Case study: a three-helix minibinder on a Variovorax response regulator

The surface covered here is built mostly from helices. Leucine, isoleucine, phenylalanine and tryptophan side chains give it an oily floor, while acidic, amide and hydroxyl groups line its edges. It belongs to a response regulator transcription factor from Variovorax, possibly one domain of the full protein. Everything said here about structure and binding was computed, and nothing was measured.

Target sequence: PQVTPANAGAAYTLTARWLGWRNLRVDGWGSLGVVRGLALSPSCGHDLRIQSMSLAVFLVEDNLKIRENLIPALAELGSASVMATAESAQEAIEWLAGHKGKWDLVVVDFFLKEGTGLEVVRWCNGRFVGQRVVVLTNYVNEETRNACIEAGADAFFDKSTQLDAFFDFCLARP
Starting binder sequence: MLSESERRKFILIARLYFAIAFARASRNGEDAEDALRRVLRRVQAWFKKFFPREFTYAEFRELLREVRER

Folding the sequences together gives this model.
Amino acid sequence: PQVTPANAGAAYTLTARWLGWRNLRVDGWGSLGVVRGLALSPSCGHDLRIQSMSLAVFLVEDNLKIRENLIPALAELGSASVMATAESAQEAIEWLAGHKGKWDLVVVDFFLKEGTGLEVVRWCNGRFVGQRVVVLTNYVNEETRNACIEAGADAFFDKSTQLDAFFDFCLARP
Amino acid sequence: MLSESERRKFILIARLYFAIAFARASRNGEDAEDALRRVLRRVQAWFKKFFPREFTYAEFRELLREVRER
Repeated sequence: PQVTPANAGAAYTLTARWLGWRNLRVDGWGSLGVVRGLALSPSCGHDLRIQSMSLAVFLVEDNLKIRENLIPALAELGSASVMATAESAQEAIEWLAGHKGKWDLVVVDFFLKEGTGLEVVRWCNGRFVGQRVVVLTNYVNEETRNACIEAGADAFFDKSTQLDAFFDFCLARP
Repeated sequence: MLSESERRKFILIARLYFAIAFARASRNGEDAEDALRRVLRRVQAWFKKFFPREFTYAEFRELLREVRER
């Protein structure tokens, strides 16, 4: 019986290399149906407040695989429904200008296809009471964190290490 | 034995951590095996926080296989 770190590591490496470097199953993981508002749980359908109390999220994230997996995770782990997505600061700002008051939470990555999440955070300073803006990013340093908070973000989370805190933030409004 | 709800939550969070790790490794030139090991530790730690039992090696491999297939 050889359950050793090397043996376990080899199994991890083969499986993870396939999962991490092959994109063949991306379409199966984040199936297009999952990104719709139909992600509301049927088991909660009898509670009218649940139908109206799910967080409406605008997600600004340019990485397709992260977007496809974050949307169902938000629904299952954060009680939050992504209503729209954007890949650039300009695209996000255009959507936000047309949907004032129509969202509960903006989740925005710091580096985007074009522009930065800082631009989006700054634009959101015109938001209504109760609307929240969170930066969720792989690129964390003290300067970036401080800039986003100073610009008006309600919170700043590292994707790699703080996902549990991020989902707790989504749930914290009892 | 994991409930269907526990299995679904494991698959969702594992896929998300893999997607994040892949994006980071591709951008930074990080060694994929090291990134993978950190991700797997994170997934296990997250799962233990909410489901207080340890994975056996076989269970972990089966869950990872299911993550790949979905």

In the starting model, helix 1 of the binder lay along the middle of this surface. Its L16 packed on the target's N69, L70, L163 and F167, its A19 on K65 and I66, and its I20 on I66, K159 and L163. Binder R8 formed a salt bridge with target E76, and binder R24 a hydrogen bond with S160. Helix 2 added W46 against target L77 and a salt bridge from K49 to D164, while helix 3 reached target L19 through R68.

Trial 1. F18L/R42E/A45K was applied to the starting design. F18 and A45 had no steady target contact, while R42 packed on the target's T161. Predicted binding was improved, and this version became the running best. E42 still packed on T161, and K45 now formed a hydrogen bond to that residue's backbone and a salt bridge with D164, a partner K49 gave up. L18 remained without a steady contact. The lysine's positive charge probably suited D164, though the three replacements were not separated.

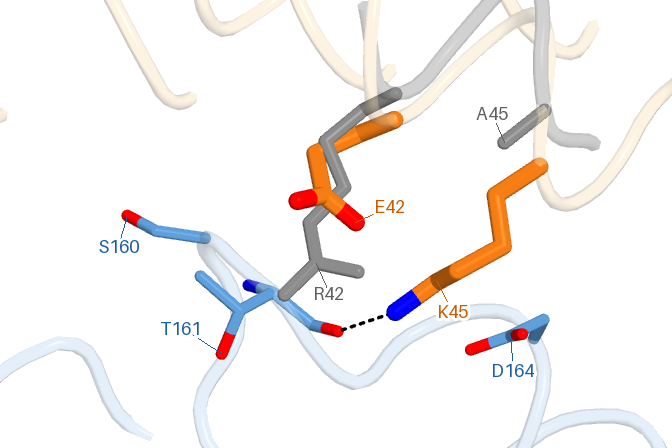
Binder replacements R42E and A45K near target S160, T161 and D164, with the old side chains gray, the new ones orange and the target's residues blue. Only one of the repeated predictions is pictured each time, with dashes for its possible hydrogen bonds; the text goes by what most predictions agree on, which may be fewer bonds.

Trial 2. L16M/L18F/A32P came next. L16 packed on target N69, L70, L163 and F167, L18 had no steady contact, and A32 in helix 2 only grazed L14. The combination was inferior by the score, so the running best stayed. M16 exchanged L70 for A73, P32 packed on L14, and F18 found no steady partner. Binder I13 lost target L77, and R15 lost its hydrogen bond to N69. The contacts do not show which replacement was responsible.

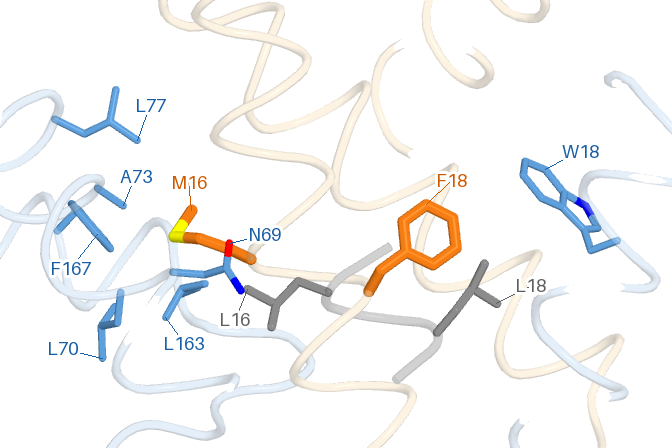
Binder replacements L16M and L18F, with target W18, N69, L70, A73, L77, L163 and F167.

Trial 3. L12Y/Y17E/L64K altered helices 1 and 3. L12 packed on target P72, E76 and L77, Y17 on S160 and L163, and L64 lightly met W21. The set was predicted to be strongly deleterious and was not kept. Y12 lost L77, E17 held only L163, and K64 had no steady contact. The salt bridge between binder K45 and target D164 also vanished. A charged glutamate against oily L163 is a plausible part of the cause.

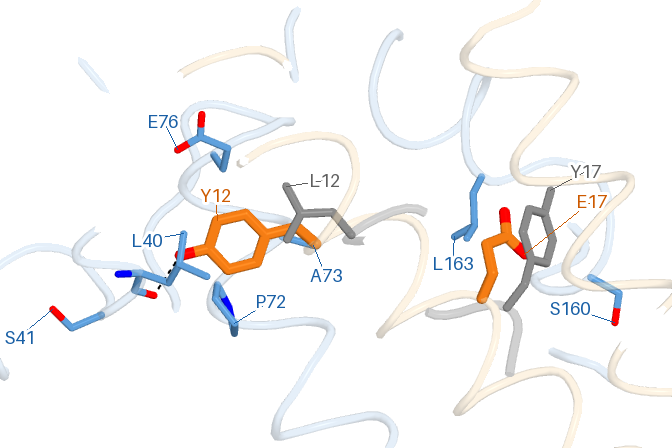
Binder replacements L12Y and Y17E, with target L40, S41, P72, A73, E76, S160 and L163.

Trial 4. E42L/R61E followed. E42 packed on target T161, and R61 in helix 3 had no steady contact. Predicted affinity decreased, and the running best was retained. E61 gained a salt bridge with the target's R17, but L42 met S160 and T161 only lightly, and K45 lost its hydrogen bond to the backbone of T161. Perhaps leucine, having no polar group to offer, was a poor match for the hydroxyls there.

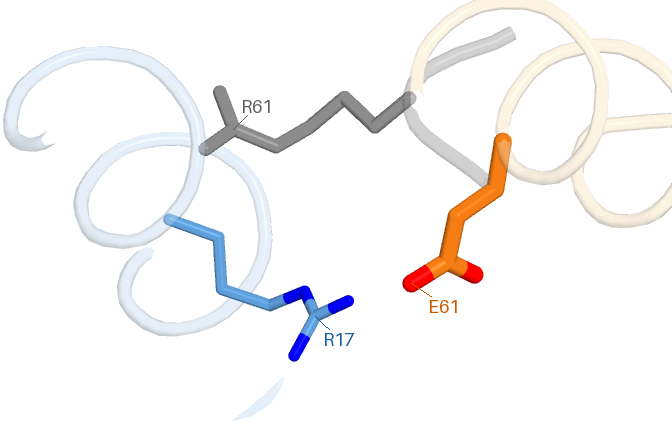
Binder replacement R61E and the target's R17.

Trial 5. L16F/F22W/E42K was tried on the same running best. L16 packed on target N69, L70, L163 and F167, F22 on Y12 and T15, and E42 on T161. Predicted binding was greatly reduced, and the design was set aside. The model could not place the altered binder reliably, so no new contacts can be described. Phenylalanine's bulk at position 16 may have been hard to accommodate, but that remains a guess.

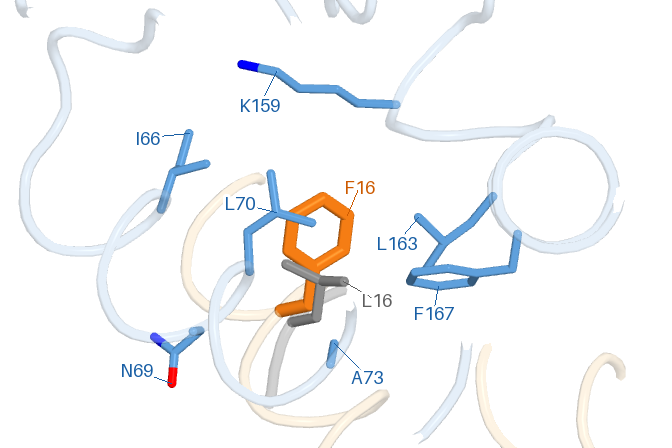
Binder replacement L16F, with target I66, N69, L70, A73, K159, L163 and F167.

Trial 6. L16I/N28Y/R61D was the next set. L16 had the same four target partners, while N28, near the end of helix 1, and R61 had no steady contact. The set was predicted to be beneficial and became the running best. I16 exchanged F167 for I66, Y28 lightly touched N138 and Y139, and D61 packed on L14 and R17, with a salt bridge to R17. Opposite charges may have helped at position 61, yet E61 made the same pairing in trial 4, where binding was predicted to fall, so the credit stays shared.

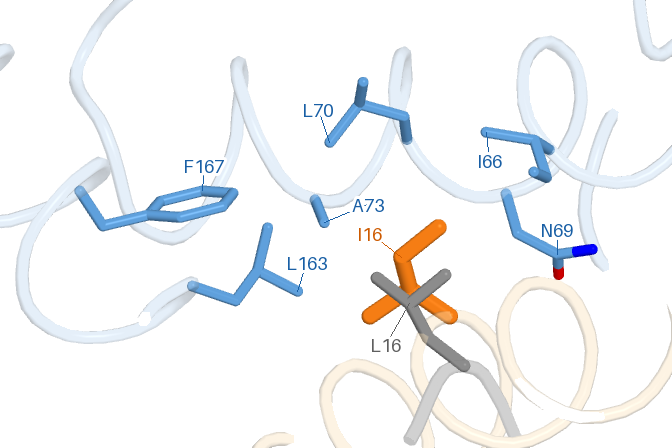
Binder replacement L16I, with target I66, N69, L70, A73, L163 and F167.

Trial 7. Y17F/R68S was made on the new running best. Y17 packed on target S160 and L163, and R68 on G20, W21 and L24. The pair was predicted to be very harmful, and it was dropped. F17 kept L163 but lost S160, S68 met W21 and L24 only faintly, and binder W46 let go of L163. Phenylalanine lacks tyrosine's hydroxyl and serine is far shorter than arginine, so either change could be at fault.

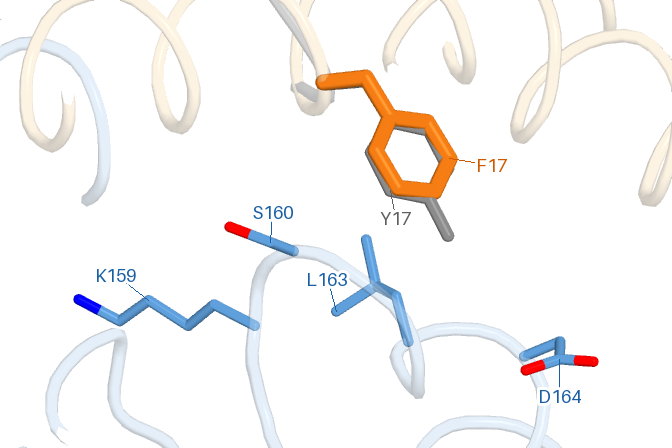
Binder replacement Y17F, with target K159, S160, L163 and D164.

Trial 8. A21Y/L36Q changed helices 1 and 2. A21 packed on the target's W18, and L36 on L14 and W18. By the score the result was far inferior, and the running best stood. Y21 packed on S160 and formed a hydrogen bond to its backbone, but Q36 had no steady contact. A polar amide was probably a poor substitute for leucine beside L14 and W18, although the tyrosine's share cannot be excluded.

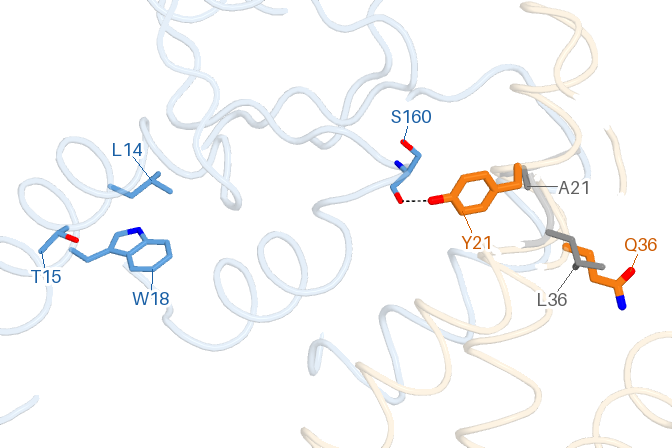
Binder replacements A21Y and L36Q, with target L14, T15, W18 and S160.

Trial 9. Y28F/E33D was a conservative pair. Y28 lightly touched target N138 and Y139, and E33 in helix 2 lightly touched T15. Predicted binding was essentially unchanged, and the running best was not replaced. F28 packed more fully on N138 and Y139, while D33 brushed A11 and T15. The hydroxyl at position 28 therefore seems dispensable.

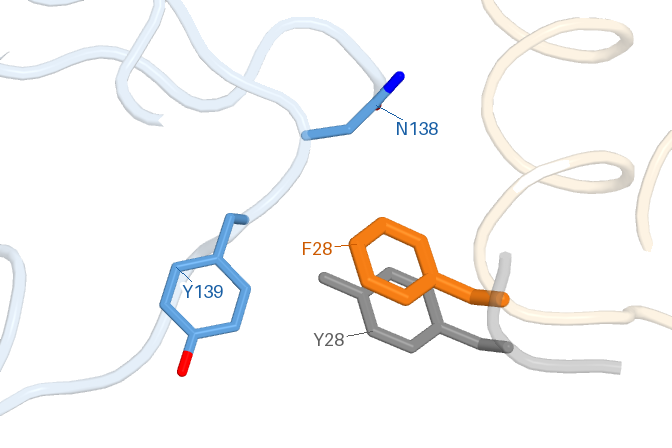
Binder replacement Y28F, with target N138 and Y139.

Trial 10. I11L/Y57S/R65K combined helix 1 with helix 3. I11 had no steady contact, Y57 packed on target N7, A10 and L14, and R65 sat near the like-charged R17. Predicted affinity decreased sharply, and the set was rejected. None of the three new residues held a steady contact, and binder L18 and L36 lost the target tryptophans W21 and W18, respectively. Serine is probably too small to replace the tyrosine ring at 57.

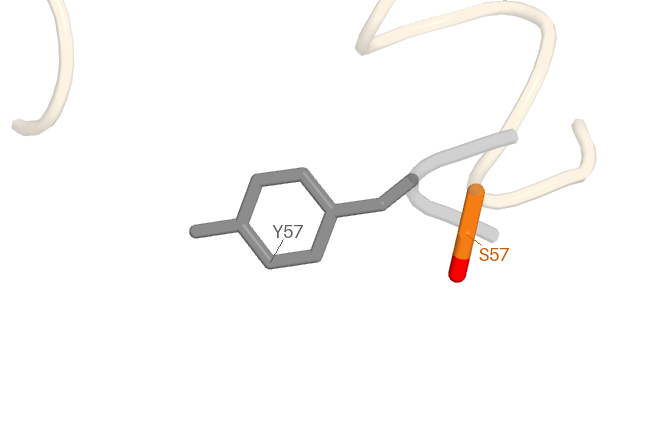
Binder replacement Y57S, with no target residue close enough to be drawn.

Trial 11. F22W/R24D/R70E was tested next. F22 packed on the target's R22, R24 packed on N138 and formed a hydrogen bond with S160, and R70 grazed D27 and G28. The set was predicted to be harmful and was not adopted. W22 kept R22, and D24 formed a hydrogen bond with N138 but lost S160. E70 had no steady contact. Aspartate is shorter than arginine, which may explain the lost S160 partner.

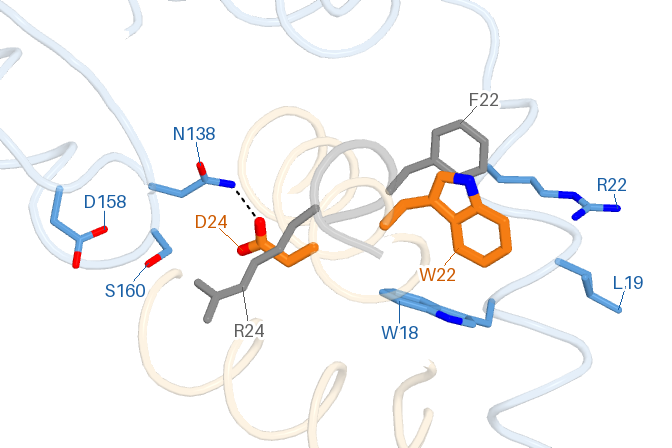
Binder replacements F22W and R24D, with target W18, L19, R22, N138, D158 and S160.

Trial 12. R24K/L36K/F50H revisited two positions. R24 had the N138 and S160 contacts just described, L36 packed on target L14 and W18, and F50 in helix 2 on L77. Predicted binding was reduced, leaving the running best in place. K24 kept N138 without the S160 hydrogen bond, K36 kept W18 but not L14, and H50 lightly met D168. A charged lysine probably fitted the oily patch at L14 less well than leucine did.

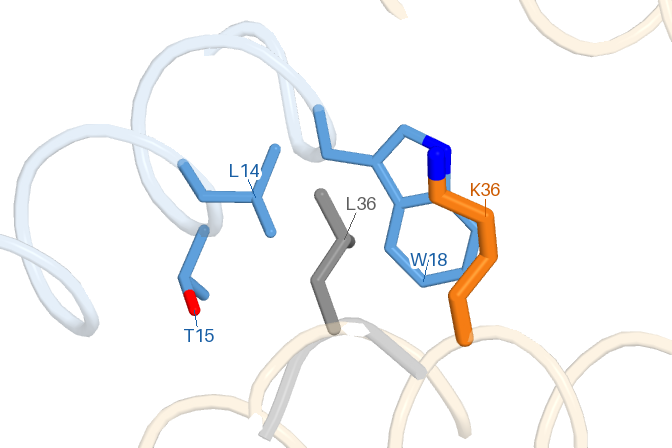
Binder replacement L36K, with target L14, T15 and W18.

Trial 13. Y17R/A19N/Y57T came next. Y17 packed on target S160 and L163, A19 on K65 and I66, and Y57 on N7, A10 and L14. This was predicted to be severely deleterious, and the running best was kept. The binder's placement was too uncertain to read any new contacts, so they cannot explain the loss.

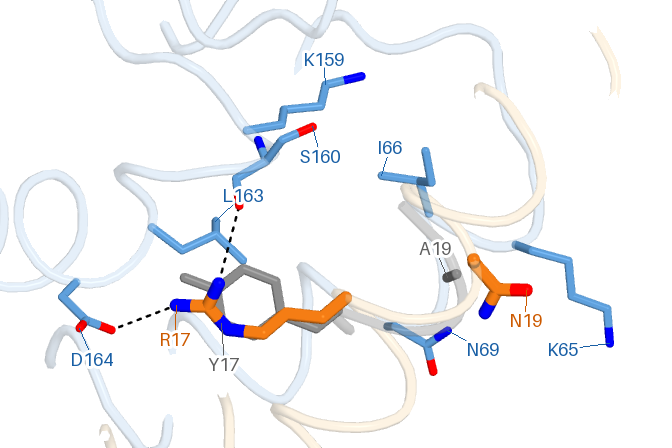
Binder replacements Y17R and A19N, with target K65, I66, N69, K159, S160, L163 and D164.

Trial 14. I13L/Y17L placed two leucines in helix 1. I13 lightly touched target L77, and Y17 packed on S160 and L163. The pair was inferior by the score and was not carried forward. L13 packed more fully on L77, but L17 kept only L163, and binder W46 lost L163 as well. Leucine has neither the ring nor the hydroxyl of tyrosine, a likely handicap at position 17.

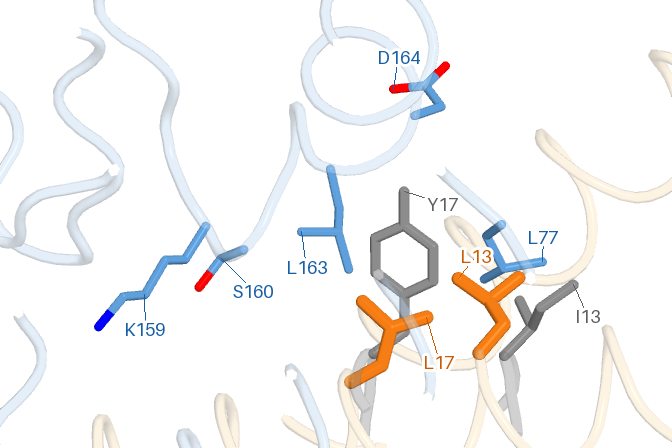
Binder replacements I13L and Y17L, with target L77, K159, S160, L163 and D164.

Trial 15. I11Y/I16L also changed helix 1. I11 had no steady contact, and I16 packed on target I66, N69, L70 and L163. Predicted affinity increased, and the pair became the running best. Y11 now packed on W29, L16 exchanged I66 for F167, and binder R15 regained a hydrogen bond with N69. Y17 lost S160. Contact between the aromatic Y11 and W29 is a plausible source of the gain, but the return to leucine at 16 may have contributed.

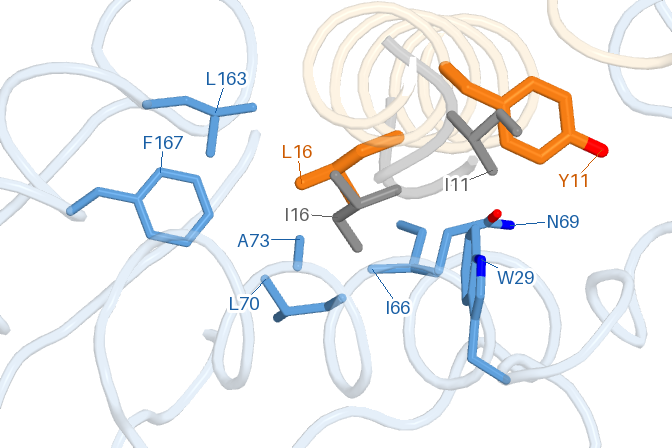
Binder replacements I11Y and I16L, with target W29, I66, N69, L70, A73, L163 and F167.

Trial 16. A23E/E30L/R41P was made on that version. A23 packed on the target's I66, while E30 and R41 had no steady contact. The set was predicted to be deleterious, and the running best remained. E23 kept I66 and gained a hydrogen bond with N138 and a salt bridge with K159, but it also sat close to E61, D62 and D109. Repulsion from those acids may have outweighed the gains. L30 and P41 had no steady contact.

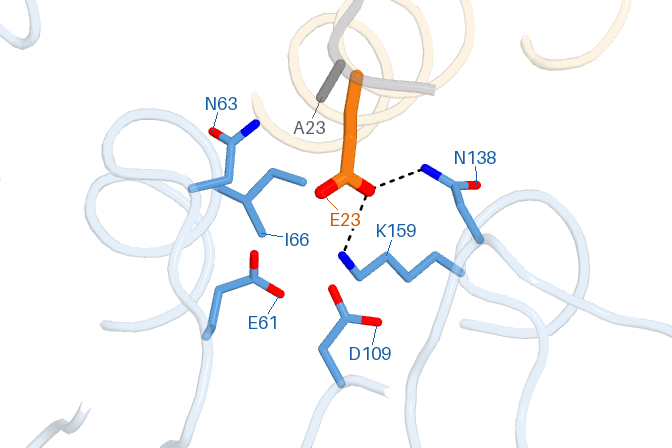
Binder replacement A23E, with target E61, N63, I66, D109, N138 and K159.

The design from trial 15 was the overall best, with predicted binding far better than at the start. It differs from the starting binder at six positions: Y11, L18, Y28, E42, K45 and D61. Position 16 ended as the leucine it began with.

Final binder sequence: MLSESERRKFYLIARLYLAIAFARASRYGEDAEDALRRVLREVQKWFKKFFPREFTYAEFDELLREVRER

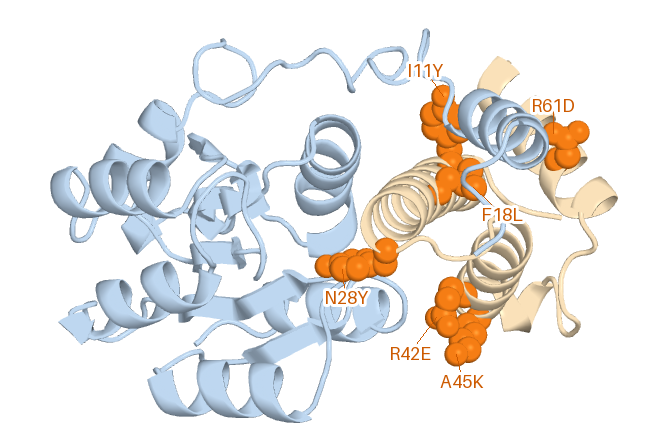
The whole final complex, with the target pale blue, the binder pale orange and the side chains that differ from the start shown as orange spheres.

What this target wants from a binder, as far as the predictions go, is a first helix with an oily face. L16, A19 and I20 should meet the target's I66, L70, L163 and F167. Leucine and isoleucine both appeared in improved designs at 16, while methionine and phenylalanine appeared only in poorer ones. Tyrosine is favored at 17, where glutamate, phenylalanine, arginine and leucine all accompanied losses, and at 11, where it can meet W29. At 28, tyrosine and phenylalanine seem interchangeable.

Around this core, the predictions favor arginine at 24, near N138 and S160, leucine at 36, against W18, and tyrosine at 57. They also favor glutamate at 42 and lysine at 45, close to T161 and D164. Aspartate at 61 can pair with R17, but its own value is unsettled. What to avoid is polar or charged side chains at 36, small ones at 57, and a negative charge at 23, near E61, D62 and D109. Nearly all of these replacements were tested in company, so each preference is a lead rather than a proven rule.